# Reading mutations in a minibinder against a bacterial DUF4440 protein

The target is a bacterial DUF4440 domain-containing protein, or possibly one domain of it.

Target sequence: MKKILYIPLLFLMCSACAQEKGAKKTIQTQQLTKNNMDLTKLNETVRKAFEAWQNGNAQAFTSFFTEDAKLYDDGNPRDFKKFVKDACGHEKFTSIDKVEDEGKAIYGQFHTESWGDFKTYFKFKLNTEGKFDTLEIGQAN

Starting binder sequence: MIITVYLSAEEYKLSEDKYLVRLKARLEKDGKLIFYYEEENVVPSGSSPYMYLKHKIRQYIKENYPGYEVKFIEE

Every structure and binding outcome here is a computed prediction, and none has been measured in an assay.

## 1. Y to D at position 50

What happens to binding with Y to D at position 50?

Result: It likely goes down.

The mutation trades an aromatic ring in the binder's helix for a short acid. Neither version has a reliably placed complex, so contacts cannot explain the drop. The starting sequence remains the working design.

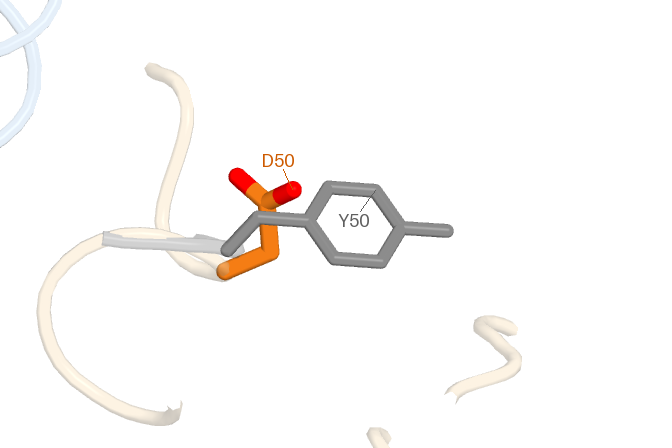
Y to D at position 50, with the old side chain gray and the new one orange; target residues, blue in these close-ups, are too distant to appear here. Throughout, dashed lines are the polar contacts of just the one model drawn; the text goes by what most predictions agree on, which may be fewer bonds.

## 2. H to Q at position 55

True or false: H to Q at position 55 would outperform the working design in binding the target.

Result: True, it is predicted to outperform it.

With H55 in the helix, the binder has no dependable placement. With Q55 it finds one, and the glutamine rests against the target's F118. A flexible, neutral side chain may fit beside that ring more easily than histidine does. This becomes the working design.

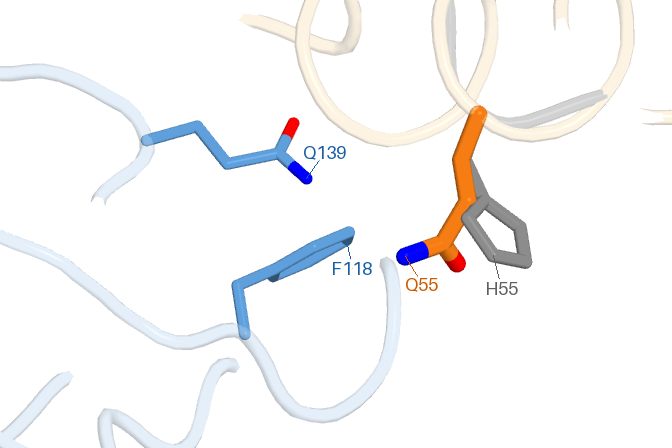
H to Q at position 55, with the target's F118 and Q139.

## 3. Y to L at position 52

Is binding worse or better with Y to L at position 52?

Result: Neither; it is predicted to be about the same.

Both side chains reach from the helix to the target's W115, suggesting that a nonpolar group suffices there. The binder shifts, gaining hydrogen bonds from its S48 to the target's E91 and W115 but losing others, along with the salt bridge from its E11 to the target's K82. We keep Y52.

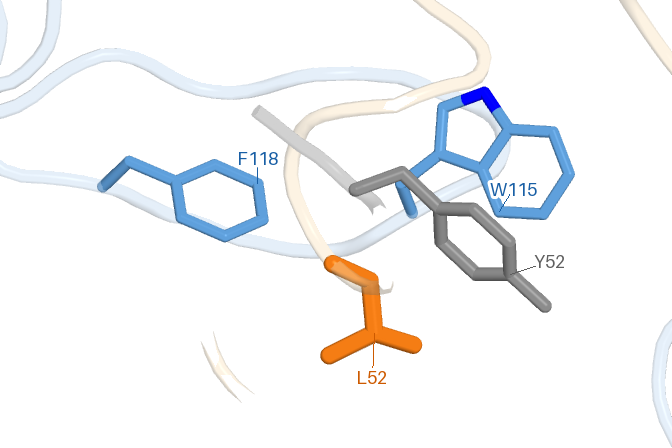
Y to L at position 52, with the target's W115 and F118.

## 4. E to D at position 74

What does E to D at position 74 do to binding?

Result: It likely falls steeply.

The binder's E74, on its last strand, touches the target's N76 and forms a salt bridge with R78. With aspartate, the model cannot place the binder reliably. The charge is unchanged but the side chain is one carbon shorter, so reach probably matters. E74 stays.

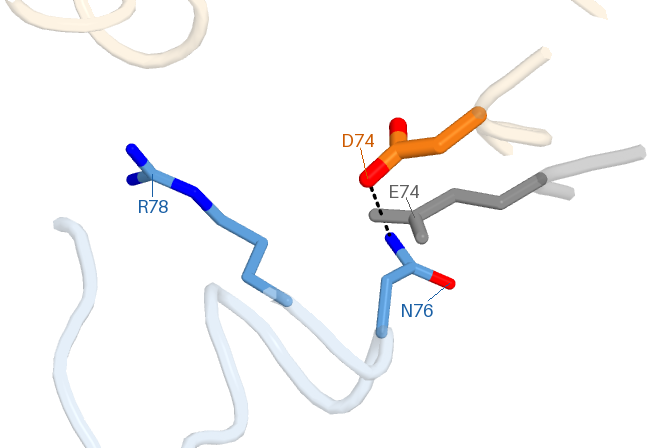
E to D at binder position 74, with the target's N76 and R78.

## 5. F to Y at position 35

True or false: F to Y at position 35 would beat the working design.

Result: False, the two are predicted to roughly tie.

F35, on the binder's third strand, only grazes the target's K3 and L5, and tyrosine makes no lasting contact. The binder shifts, and its S45 swaps a hydrogen bond to the target's S114 for one to the D86 backbone. Position 35 seems peripheral, and we keep F35.

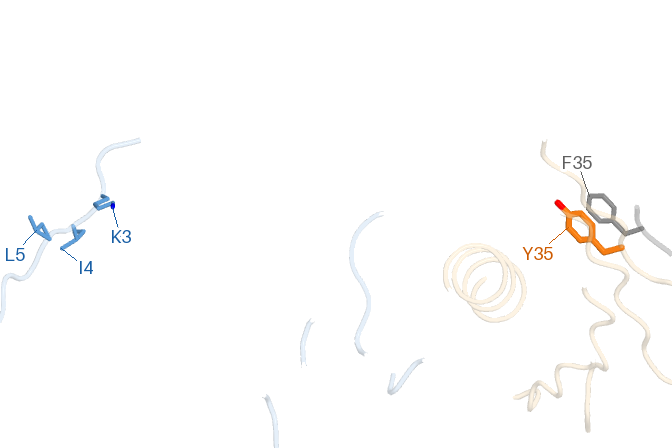
F to Y at position 35, with the target's K3, I4 and L5.

## 6. L to K at position 23

Is binding worse or better with L to K at position 23?

Result: Much worse, the model predicts.

L23, on the second strand, lies against the target's W115. With lysine, the complex has no trustworthy arrangement. Burying a charge beside the tryptophan is probably costly, since it must give up surrounding water. L23 stays.

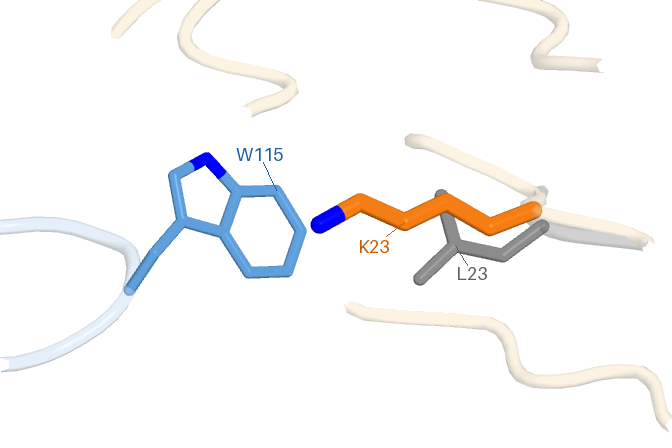
L to K at position 23, with the target's W115.

## 7. Y to M at position 50

What happens to binding with Y to M at position 50?

Result: It likely weakens.

In the working design, Y50 leans on the target's R78, while the methionine variant has no settled placement. Methionine keeps some nonpolar bulk, but apparently cannot stand in for tyrosine's hydroxyl-bearing ring beside this arginine. We keep Y50.

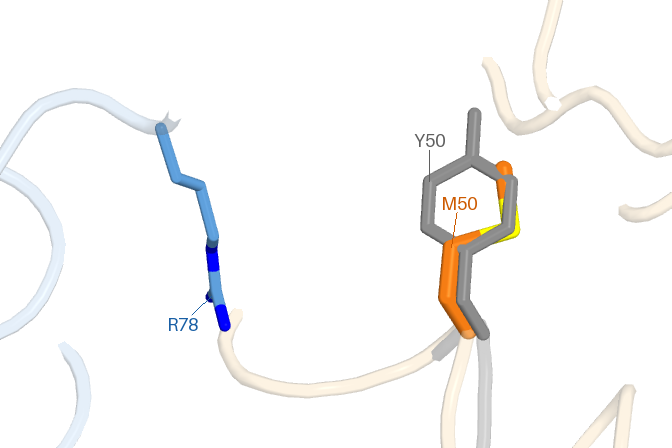
Y to M at position 50, with the target's R78.

## 8. S to A at position 47

True or false: S to A at position 47 would bind better than the working design.

Result: True, and by a wide predicted margin.

S47, in the loop before the helix, touches the target's D86 and hydrogen-bonds to E91. Alanine gives up that bond but touches both D86 and A87, keeping the backbone hydrogen bond to W115. As the binder shifts, its S48 takes over bonding to the target's E91, its S45 bonds to the D86 backbone in place of S114, and its Y52 reaches F118.

A small nonpolar group may sit more snugly against the target's helix, with the neighboring serine covering the polar role. This becomes the working design.

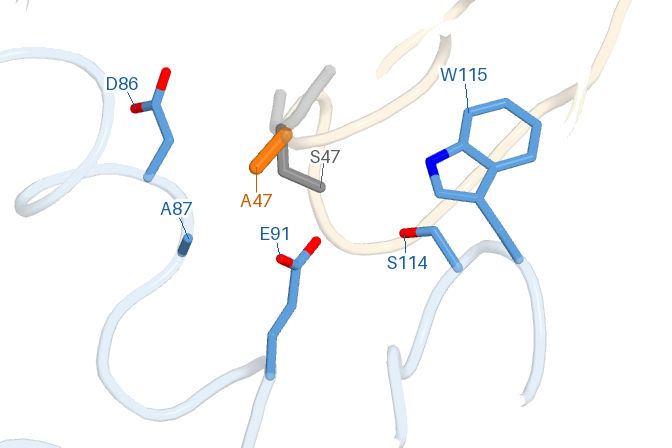
S to A at position 47, with the target's D86, A87, E91, S114 and W115.

## 9. Y to F at position 50

Is binding worse or better with Y to F at position 50?

Result: It is predicted to be far worse.

Phenylalanine lies against the target's R78 just as tyrosine does, so the contacts do not explain the loss. Aspartate, methionine and phenylalanine all fall short, which suggests that the ring and hydroxyl matter together. Y50 stays.

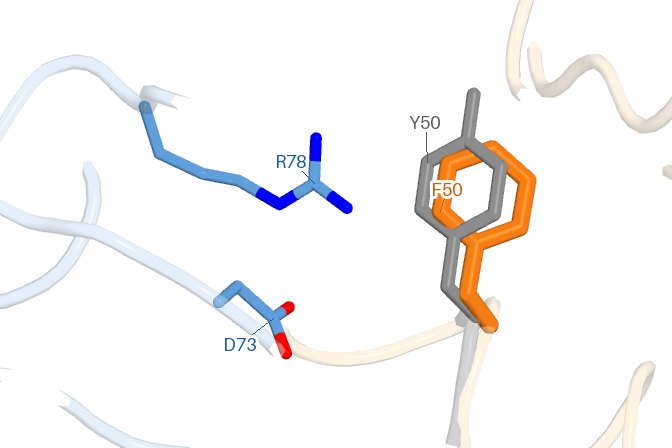
Y to F at position 50, with the target's D73 and R78.

## 10. V to I at position 43

How does binding respond to V to I at position 43?

Result: It likely drops sharply.

V43, on the third strand, nestles against the target's S114 and W115. Isoleucine adds just one carbon, yet the binder's placement becomes uncertain. The space may be too closely fitted to accept it. We keep V43.

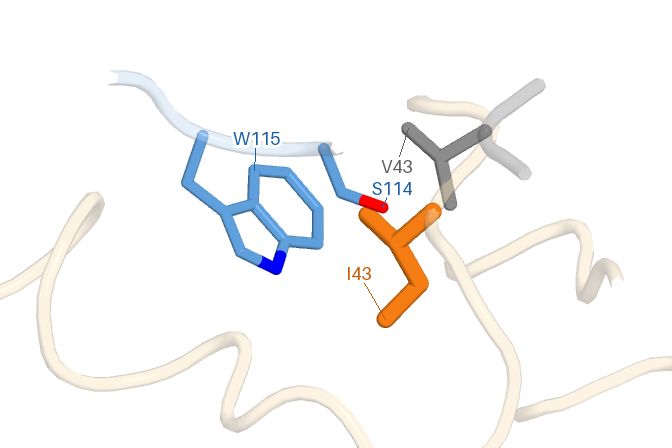
V to I at position 43, with the target's S114 and W115.

## 11. P to F at position 44

True or false: P to F at position 44 would outperform the working design.

Result: False, it is predicted to underperform.

P44, in the loop, sits against the target's E113 and S114. Phenylalanine is larger but only brushes S114, and the binder shifts. Proline restricts the backbone, and may thereby hold the loop in a shape that matches the target. P44 stays.

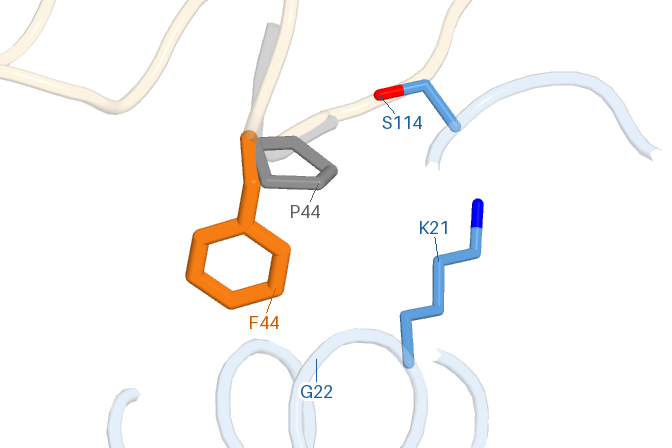
P to F at position 44, with the target's K21, G22 and S114.

## 12. V to A at position 43

Is binding worse or better with V to A at position 43?

Result: Far worse, by prediction.

Alanine still reaches the target's W115 but loses valine's contact with S114. The binder moves, and its S45 loses both the hydrogen bond to the target's D86 backbone and its contact with H90. With larger and smaller side chains both faring badly, this site appears to select for size. We keep V43.

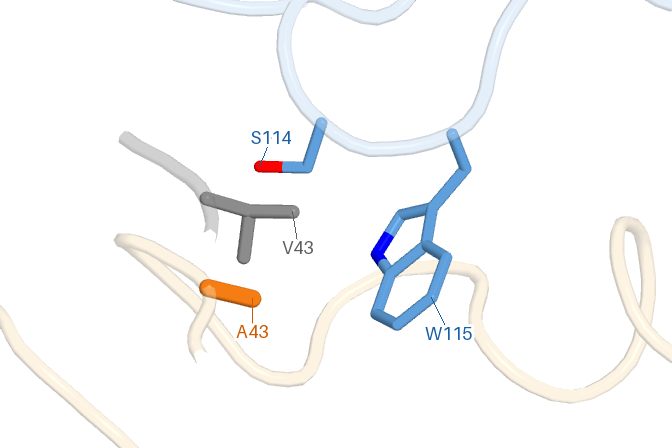
V to A at position 43, with the target's S114 and W115.

## 13. Y to R at position 52

What happens to binding with Y to R at position 52?

Result: It likely goes down a great deal.

Arginine touches the target's W115 and F118, as tyrosine does. But the binder shifts, and although its S48 gains a backbone hydrogen bond to W115, its Y50 and E74 both lose hold of the target's R78. Since leucine was tolerated earlier, positive charge beside these rings is a plausible cause. Y52 stays.

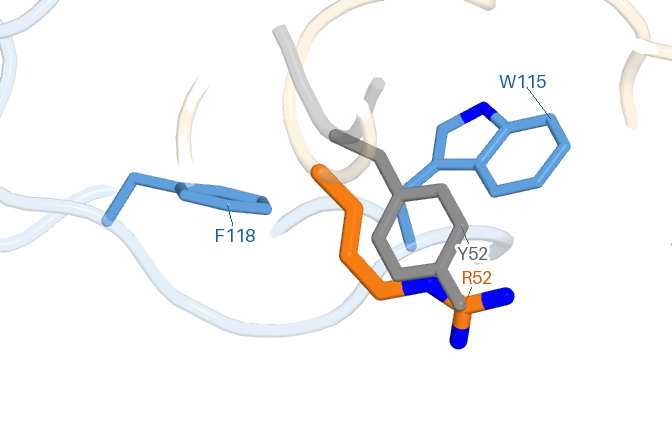
Y to R at position 52, with the target's W115 and F118.

## 14. P to A at position 44

True or false: P to A at position 44 would improve on the working design.

Result: False, it is predicted to fall far behind.

Alanine loses the target's E113 and hardly meets S114, while the binder's S45 parts from the target's H90. Small and large replacements both do worse, supporting the idea that proline's shape and rigidity count here. We keep P44.

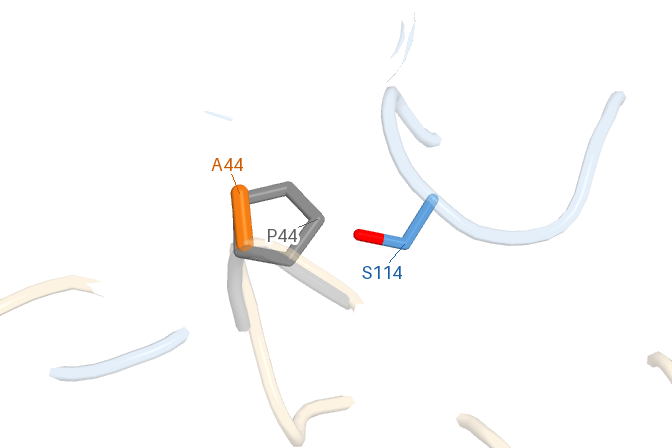
P to A at position 44, with the target's S114.

## 15. G to P at position 46

Is binding worse or better with G to P at position 46?

Result: Much better, the model predicts.

G46, in the same loop, makes no consistent contact with the target. Proline rests against the target's D86, and the binder shifts. Besides adding surface, it probably stiffens the loop, so less freedom is lost on binding. This becomes the working design.

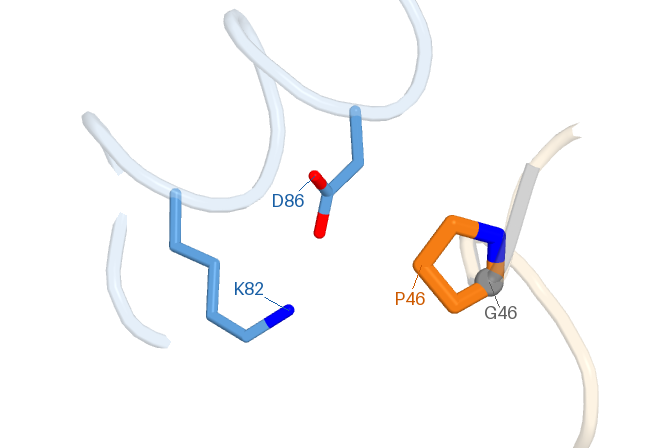
G to P at position 46, with the target's K82 and D86.

## 16. K to W at position 54

What does K to W at position 54 do to binding?

Result: It likely goes down.

K54, in the helix, forms a salt bridge with the target's D74. Tryptophan touches the target's D74 and Q139, and the binder's M51 gains contact with G138, but the charge pair is gone. The added surface apparently cannot make up for it. K54 stays.

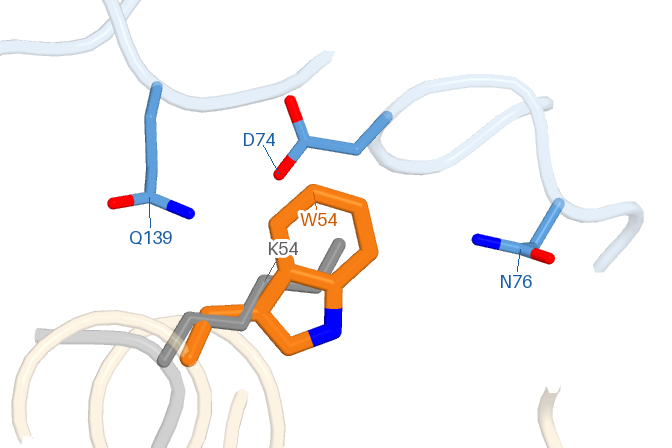
K to W at position 54, with the target's D74, N76 and Q139.

## 17. M to R at position 51

True or false: M to R at position 51 would beat the working design.

Result: False, the prediction is roughly a tie.

M51, in the helix, touches the target's F118. Arginine keeps that contact, extends to T120, G138 and Q139, and hydrogen-bonds to T120 and the G138 backbone. Meanwhile, the binder's Q55 loses contact with F118. That loss, or the cost of pulling arginine from water, may offset the gains. We keep M51.

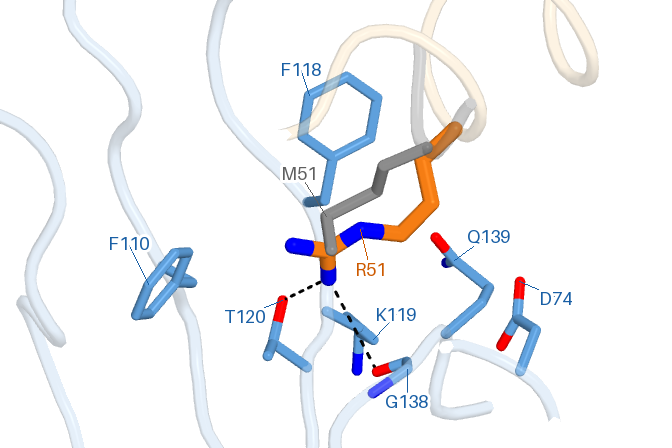
M to R at position 51, with target residues including F118, T120, G138 and Q139.

## 18. M to V at position 51

Is binding worse or better with M to V at position 51?

Result: Neither; it is predicted to be essentially unchanged.

Valine meets the target's F118, as methionine does. Three quite different side chains perform alike, so a modest contact with that ring may be all this position needs. M51 stays.

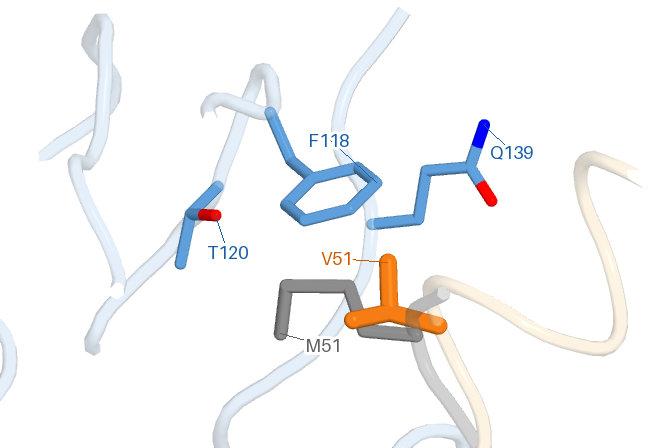
M to V at position 51, with the target's F118, T120 and Q139.

## What this target wants from a binder

The best design overall carries H to Q at position 55, S to A at position 47 and G to P at position 46. It has a confidently modelled interface and is predicted to bind far better than the start.

Final binder sequence: MIITVYLSAEEYKLSEDKYLVRLKARLEKDGKLIFYYEEENVVPSPASPYMYLKQKIRQYIKENYPGYEVKFIEE

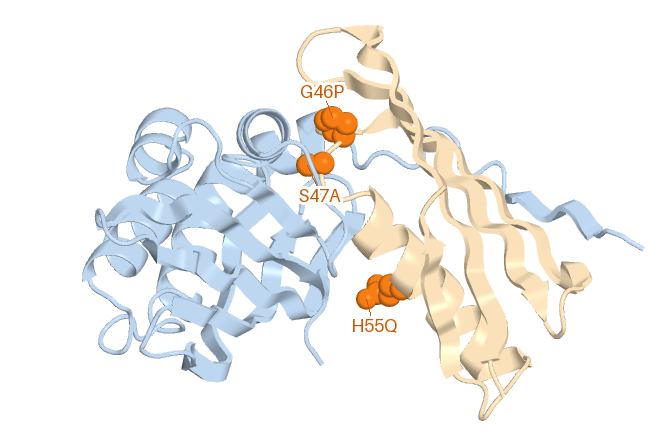
The whole final complex, with the target pale blue, the binder pale orange and the side chains that differ from the start as orange spheres.

The predictions favor a largely nonpolar cradle for the target's W115, formed by the binder's V21, L23, N41, V43, P49 and Y52. Position 43 prefers valine's size, while 52 accepts tyrosine or leucine. At the target's nearby F118, binder position 55 does better with glutamine than histidine, and 51 is permissive.

They also favor a compact, stiff binder loop, with P44 against the target's E113 and S114, and P46 and A47 against D86. The binder's S45 and S48 supply hydrogen bonds to the target's D86, S114 and E91.

Around this core, the predictions favor tyrosine at binder position 50 and glutamate at 74 facing the target's R78, and lysine at 54 paired with the target's D74. The binder's E11 also pairs with the target's K82, and its R58 hydrogen-bonds to Q139, though neither is varied here.

The changes they disfavor are positive charge at binder positions 23 and 52, resizing V43, replacing P44 or Y50, shortening E74, and trading the charge of K54 for bulk.